Side-chain replacements in a nanobody designed against profilin

The target was Cryptosporidium profilin: MASAWDNLLKEWLIDTKTVCLAGLCSISSHSIYAACSDEGDPWKELIKEDHEVNVTQVDGVSEAPETVNELSTIISAVSEGSSPKGVWVGGKQYRIISVEKGFEQNNINVIFCTRNQGGCFLVDTGNDNVVICVYDETKNQVAGNCKKNALVFAEYLAAQGY

The starting nanobody, numbered sequentially along its chain, was: DVQLVESGGGLVQPGGSLRLSCAASGRTDSIAVTGWFRQAPGKAREFVVAIDFLGKTTDAVSLEGRFTISRDNAKNTVYLQINSLRPEDTAVYYCASSVGLRGHDPYDERAYDYWGQGTLVTVSS

Predicted structure:
């Protein structure tokens, strides 16, 4: 049986058919506490084990392996607006396209990331919680609809103190 | 599955106060809404108050704010504080819970998946 948090992701995000994979994480505890997907095991779809990538060093020529922890890349994106190792969700690498910061009326920050035939939105509610929403263009999902639903849900959480 | 057990009912004087408890066990992490209903003798069961897992409360308008709901997550227990008790508050009080939040109507008994057996509150005349 899914938790109440997992059911909330289903009801507000997955059931819209505009989001194929959703998650919630806490910045301070560095942990994912909810997951929901349209197919498969949501937890296995959302986060994969650490892996290595080769990173070009400051000399511009040499490369060295660096460990990628996917959740760390997500938190770096929302906290710093950048992630030198890329943003990793479910074993897939995304590139940050835009960073939008909230204004005086809310503290909601939106990180838009893309990859071939898809993308994701990382939405910081301003209260230690990050909404992760993935869309898949092969399922006829588009960035605009995913963003709208991610924001509606994040605003709802923020209004409740999350 | 979720099991709910109410406690704290009894005989009380008009103008007094009483706190009811609803202890939950089983799959308590799946509970989205917990509500209180009551049924006076010969009357339909009516909504009293509800709280969702995010802390949002809904009160029955007709009860004039005399009923306050709260939750202790560490104990998996929801409380109903009843103040300024009146003889018409005499009823069996039921705790109920649901796993769904969006689209949930707290007034609608059919929206609740699990029910306790009730606890009797009697306000002496």
């Amino acid at each position: 049986m899914a938790s109440a948090w997992d059911n909330l992701l289903k009801e507000w995000l997955i059931d819209t058919k505009t989001v194929c994979l959703a998650g919630l994480c806490s910045i301070s505890s560095h942990s994912i506490y909810a997951a929901c997907s349209d197919e498969g095991d949501p937890w296995k779809e959302l986060i994969k084990e650490d892996h290595e990538v080769n990173v070009t060093q400051v000399d511009g020529v040499s490369e060295a392996p660096e460990t990628v922890n996917e959740l760390s890349t997500i938190i770096s994106a929302v906290s710093e607006g950048s992630s030198p190792k890329g943003v990793w969700v479910g074993g897939k690498q995304y590139r940050i396209i835009s960073v939008e910061k909230g204004f005086e009326q809310n503290n909601i920050n939106v990180i838009f990331c893309t990859r071939n035939q898809g993308g994701c939105f990382l939405v910081d509610t301003g209260n230690d919680n990050v909404v992760i929403c993935v869309y898949d263009e092969t399922k006829n999902q588009v960035a605009g609809n995913c963003k709208k639903n991610a924001l509606v849900f994040a605003e709802y959480l923020a209004a409740q103190g999350y | 599955d979720v099991q709910l057990v109410e406690s704290g009912g009894g005989l009380v004087q008009p103008g007094g106060s009483l706190r009811l408890s609803c202890a939950a066990s089983g799959r308590t992490d799946s509970i989205a809404v917990t509500g209180w209903f009551r049924q006076a003798p010969g009357k339909a069961r009516e909504f009293v108050v509800a709280i969702d897992f995010l802390g949002k409360t809904t009160d029955a308008v007709s009860l004039e704010g005399r009923f306050t709901i709260s939750r202790d997550n560490a104990k998996n227990t929801v409380y109903l504080q009843i103040n300024s008790l009146r003889p018409e508050d005499t009823a069996v009080y039921y705790c109920a819970s649901s796993v769904g939040l969006r689209g949930h109507d707290p007034y609608d008994e059919r929206a609740y998946d699990y029910w306790g057996q009730g606890t009797l509150v009697t306000v002496s005349s």

All structures and effects on binding described here were predicted by computation, and none was measured.

1. The first candidate carried F53->Y in the nanobody's CDR2 loop, and its predicted affinity was lower than that of the starting design, which served as the template. F53 had rested against the target's helical residues A4, W5 and L8. Tyrosine kept the ring but added a hydroxyl, which may have been costly to bury among these nonpolar side chains. The variant could not be placed reliably on the target, so its own contacts were unknown.

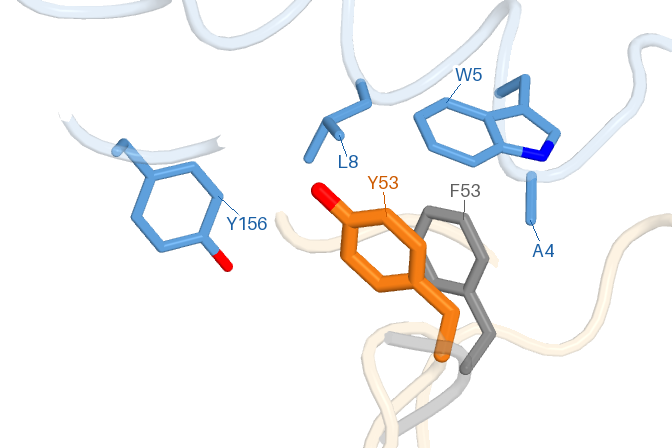
F53->Y laid onto the template's pose near target A4, W5, L8 and Y156, with the old side chain gray, the new one orange and target residues blue. Dashes in these pictures mark polar contacts in a single prediction; the discussion ignores those that don't recur across predictions.

2. With L101->Q in CDR3, predicted affinity decreased. The leucine had lain against target L8 while its backbone hydrogen-bonded to target E11. No dependable model of the glutamine complex emerged, but a polar amide was plausibly a poorer partner for L8 than another leucine.

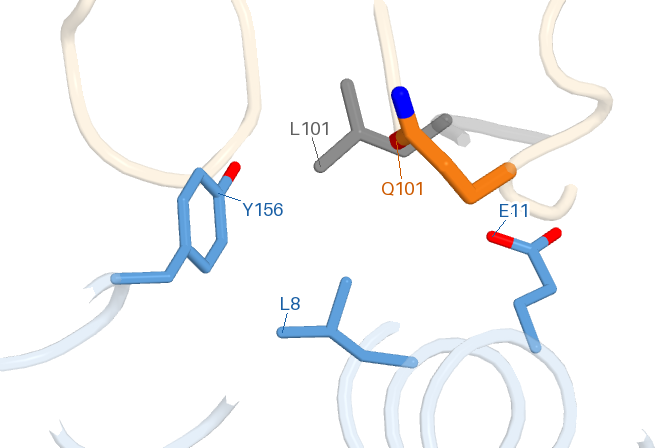
L101->Q overlaid on the template's pose, with target L8, E11 and Y156.

3. The CDR2 replacement F53->V underperformed the template in silico. Valine was still hydrophobic, but probably too short to cover target A4, W5 and L8 as the phenyl ring had. Although its binding geometry remained uncertain, the result suggested that size and shape mattered here as well as nonpolar character.

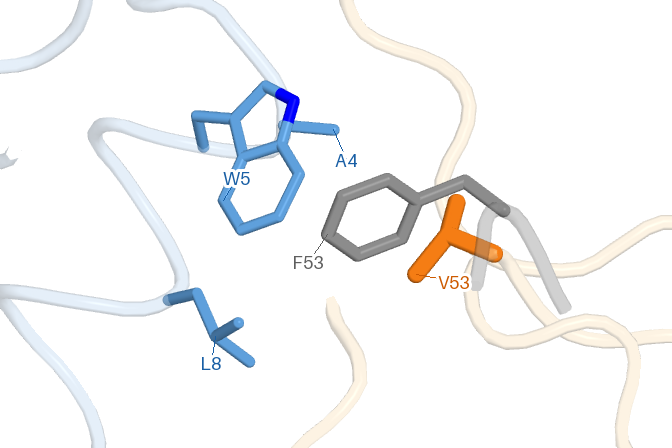
F53->V superimposed on the template's pose beside target A4, W5 and L8.

4. Predicted affinity was lower with L101->P in CDR3. Proline, with its constrained ring and no amide hydrogen, could have disturbed both the backbone hydrogen bond to target E11 and the leucine's fit against target L8. The modelled complex was too uncertain to separate these possibilities.

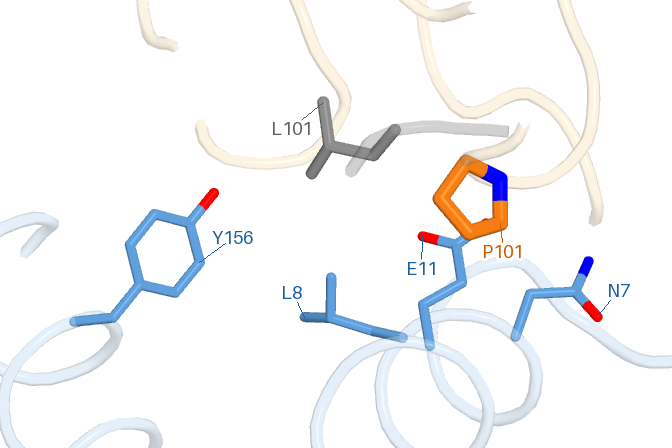
L101->P laid onto the template's pose near target N7, L8, E11 and Y156.

5. K56->S in CDR2 increased predicted affinity. Both the lysine and the serine only grazed target Q160, so the contacts did not explain the gain. Shedding a long, flexible, charged side chain at the rim of the interface may have helped. This candidate became the template, and S56 was carried forward.

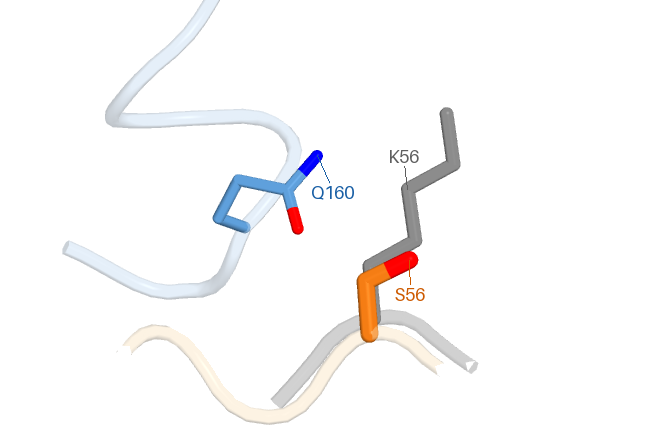
K56->S shown with target Q160.

6. The candidate bearing R102->M in CDR3 had lower predicted affinity than the new template. Arginine had leaned on target E11 and W12, with hydrogen bonds from its backbone to E11 and from its side chain to the E11 backbone. Methionine preserved the packing and the bond made through its own backbone, but lost the side-chain bond. That loss was the likely cost, and R102 stayed.

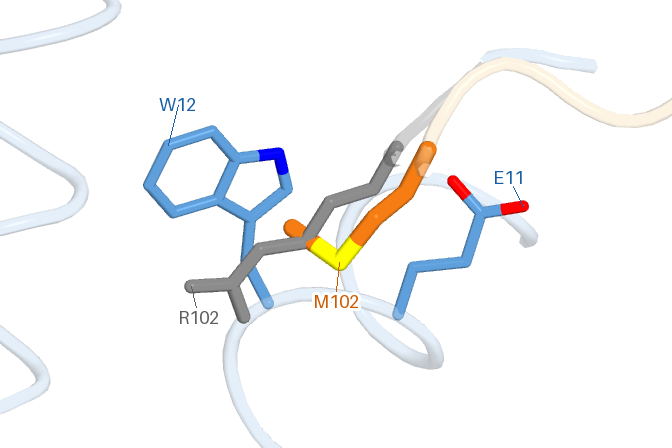
R102->M beside target E11 and W12.

7. D29->Y in CDR1 decreased predicted affinity sharply. D29 had been joined to target A4 by a hydrogen bond between their backbones, and the variant gave no trustworthy binding arrangement. Tyrosine could in principle have made the same bond, so the cause was unclear. Its bulk may have crowded the target's N-terminus, or the aspartate may have been supporting the loop's shape.

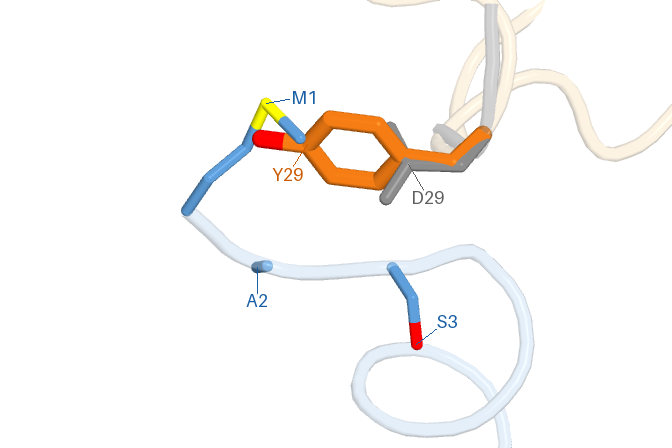
D29->Y overlaid on the template's pose, with target M1, A2 and S3.

8. With F53->E in CDR2, predicted affinity was far lower. The variant's contacts could not be established, but in the template's arrangement a carboxylate would have faced target A4, W5 and L8. Losing the ring and stripping water from a charge on that nonpolar patch would account for so large a penalty.

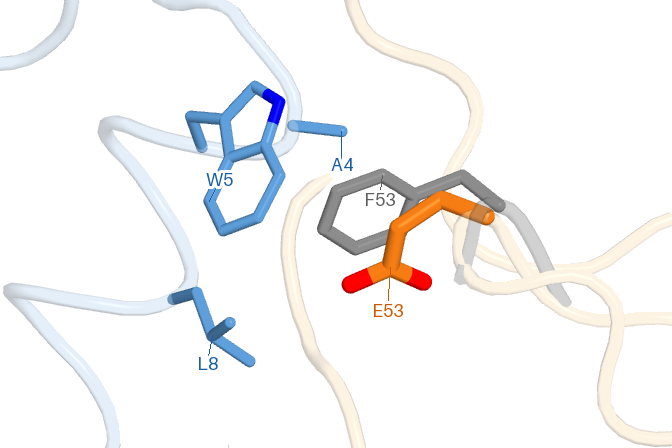
F53->E superimposed on the template's pose near target A4, W5 and L8.

9. S30->L in CDR1 underperformed by a wide margin in silico. The serine had only brushed target A2, S3 and A4, and the leucine variant had no reliable placement. Light contact did not necessarily mean spare room: a larger side chain may have wedged the loop away from the target's N-terminus.

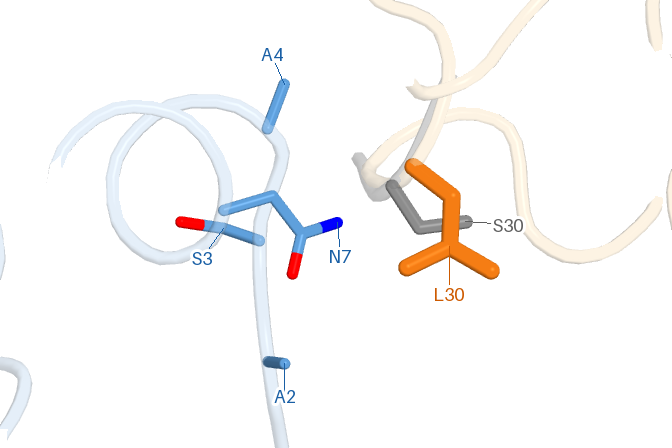
S30->L shown with target A2, S3, A4 and N7.

10. Predicted affinity was higher with R27->Y in CDR1. Arginine had lain against target M1 alone, whereas tyrosine covered both M1 and A2 and hydrogen-bonded to the M1 backbone. A flat ring tipped with a hydroxyl seemed well suited to this terminal stretch, which offered nonpolar side chains next to accessible backbone groups. The candidate became the template, now carrying Y27 and S56.

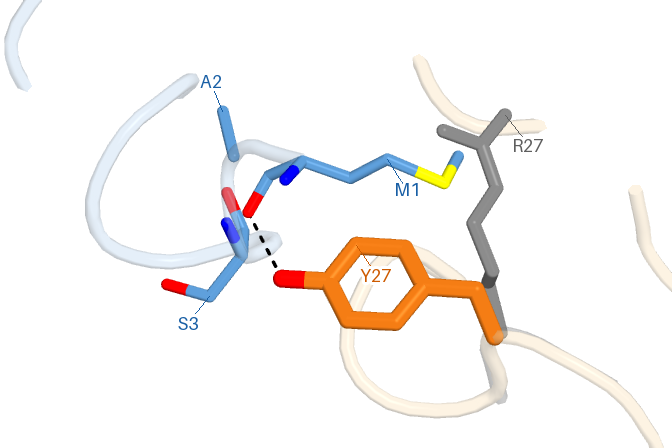
R27->Y beside target M1, A2 and S3.

11. The CDR3 replacement L101->T lowered predicted affinity. In this template, the leucine's only steady contact was with target L8. Threonine gave that up and instead hydrogen-bonded to target E11 through both its backbone and its hydroxyl. The new polar contacts apparently did not repay the lost hydrophobic packing, and L101 was retained.

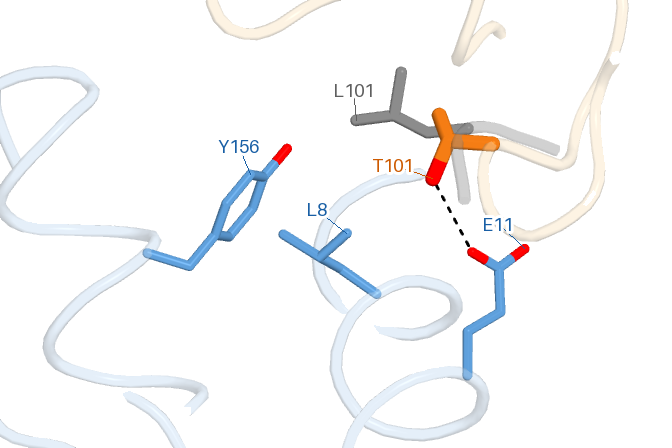
L101->T shown with target L8, E11 and Y156.

12. R102->F in CDR3 underperformed the template in silico. Like methionine, phenylalanine kept its backbone hydrogen bond to target E11 and still rested on E11 and W12, but its side chain could not bond to the E11 backbone. The similar results from an aromatic ring and a flexible chain suggested that arginine's polar tip contributed something packing alone did not.

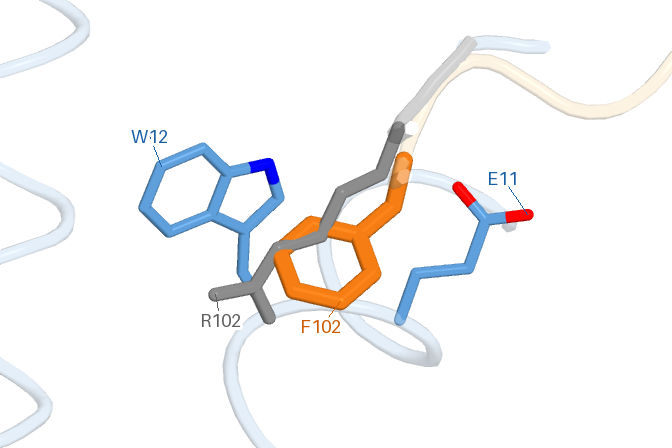
R102->F next to target E11 and W12.

13. With G100->S in CDR3, predicted affinity increased greatly. Glycine had scarcely reached target E11, while the serine hydroxyl formed a hydrogen bond with it. The neighboring nanobody residue V99 also gained a backbone hydrogen bond to target N7. Serine probably helped both by partnering the carboxylate and by steadying a flexible part of the loop against the helix. S100 joined Y27 and S56 in the template.

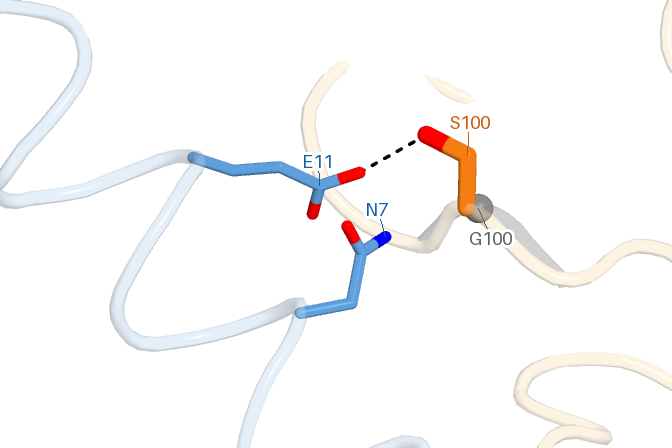
G100->S shown with target N7 and E11.

14. L101->T was tried again, now beside S100, and predicted affinity was much lower than the template's. Where leucine had sat firmly against target L8, threonine made only glancing contact with L8 and E11, without the hydrogen bonds it had formed in candidate 11. Nanobody D29 picked up a contact with target S3, which evidently did not compensate. Losing the packing with no local bonds in return may explain the steeper decrease.

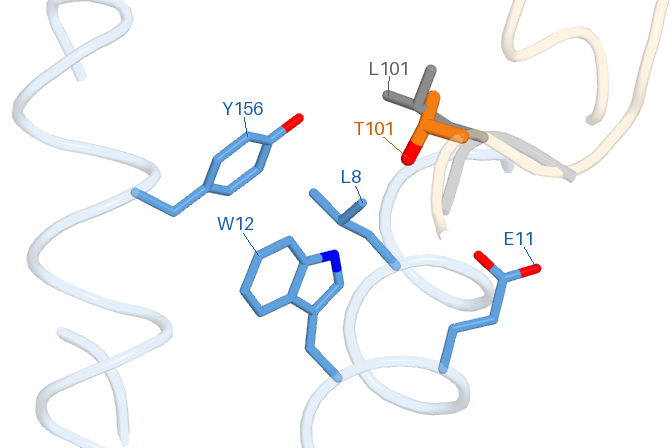
L101->T among target L8, E11, W12 and Y156.

15. R110->D in CDR3 left predicted affinity essentially unchanged. Neither arginine nor aspartate made lasting contact with the target, which was presumably why even a charge reversal mattered so little. The template kept R110.

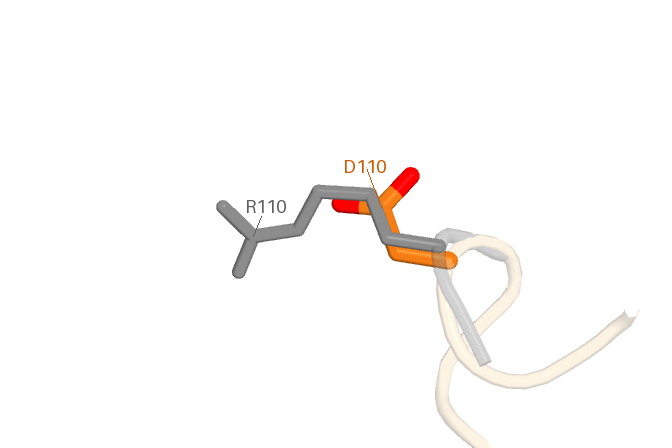
R110->D, with no target residue close enough to be drawn.

16. The candidate with V99->T in CDR3 performed about as well as the template in silico. Both residues hydrogen-bonded to target N7 through their backbones. Threonine's similar branched shape probably preserved the local geometry, while its hydroxyl found no partner on the target. The replacement was not carried forward.

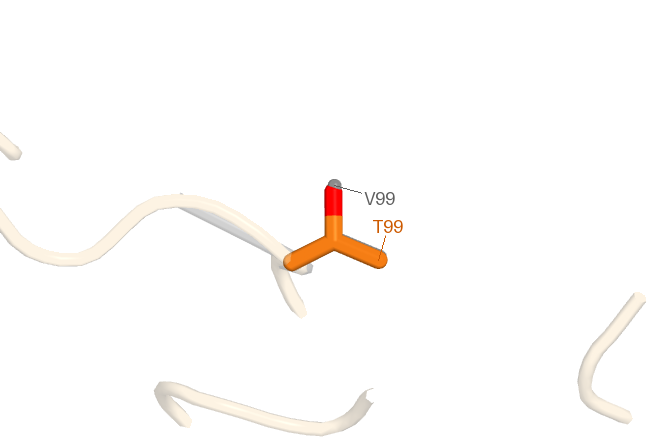
V99->T in close-up, with no target residue drawn.

The best design overall was candidate 13, which combined R27->Y, K56->S and G100->S. Its predicted affinity was far higher than the starting nanobody's, and its interface was modelled with confidence.

Its sequence was: DVQLVESGGGLVQPGGSLRLSCAASGYTDSIAVTGWFRQAPGKAREFVVAIDFLGSTTDAVSLEGRFTISRDNAKNTVYLQINSLRPEDTAVYYCASSVSLRGHDPYDERAYDYWGQGTLVTVSS

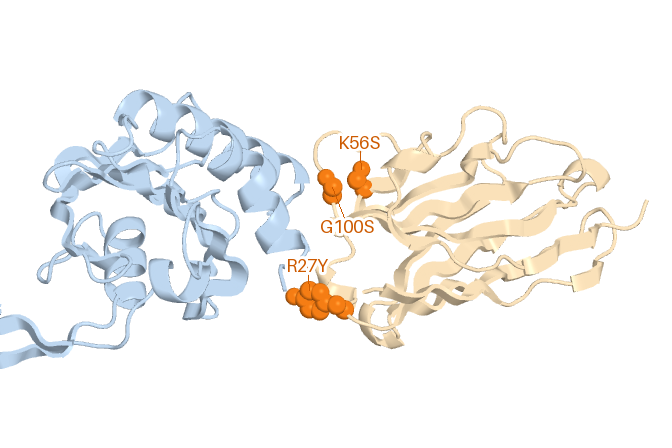
The whole final complex, with the target pale blue, the nanobody pale orange and the side chains that differ from the start as orange spheres.

Taken together, the predictions favored a binder that covered the nonpolar face of profilin's N-terminal helix with closely fitting hydrophobic side chains. That meant phenylalanine at nanobody position 53, against target A4, W5 and L8, and leucine at 101, against target L8. Nanobody L54 extended this patch across target W5, Y156, Q160 and Y162, although it was never varied.

Around that core, the predictions favored hydrogen bonds that came without sacrificing packing. In the nanobody, these were supplied by serine at 100 for the target's E11 side chain, arginine at 102 for the E11 backbone beside W12, and tyrosine at 27 for the target's N-terminus. The backbones of nanobody D29 and V99 added links to target A4 and N7, respectively, and serine was preferred to lysine at nanobody position 56. The changes to avoid in the binder, as far as the predictions showed, were smaller or more polar residues at 53, polar residues or proline at 101, nonpolar substitutes for R102, and bulky side chains at 29 and 30.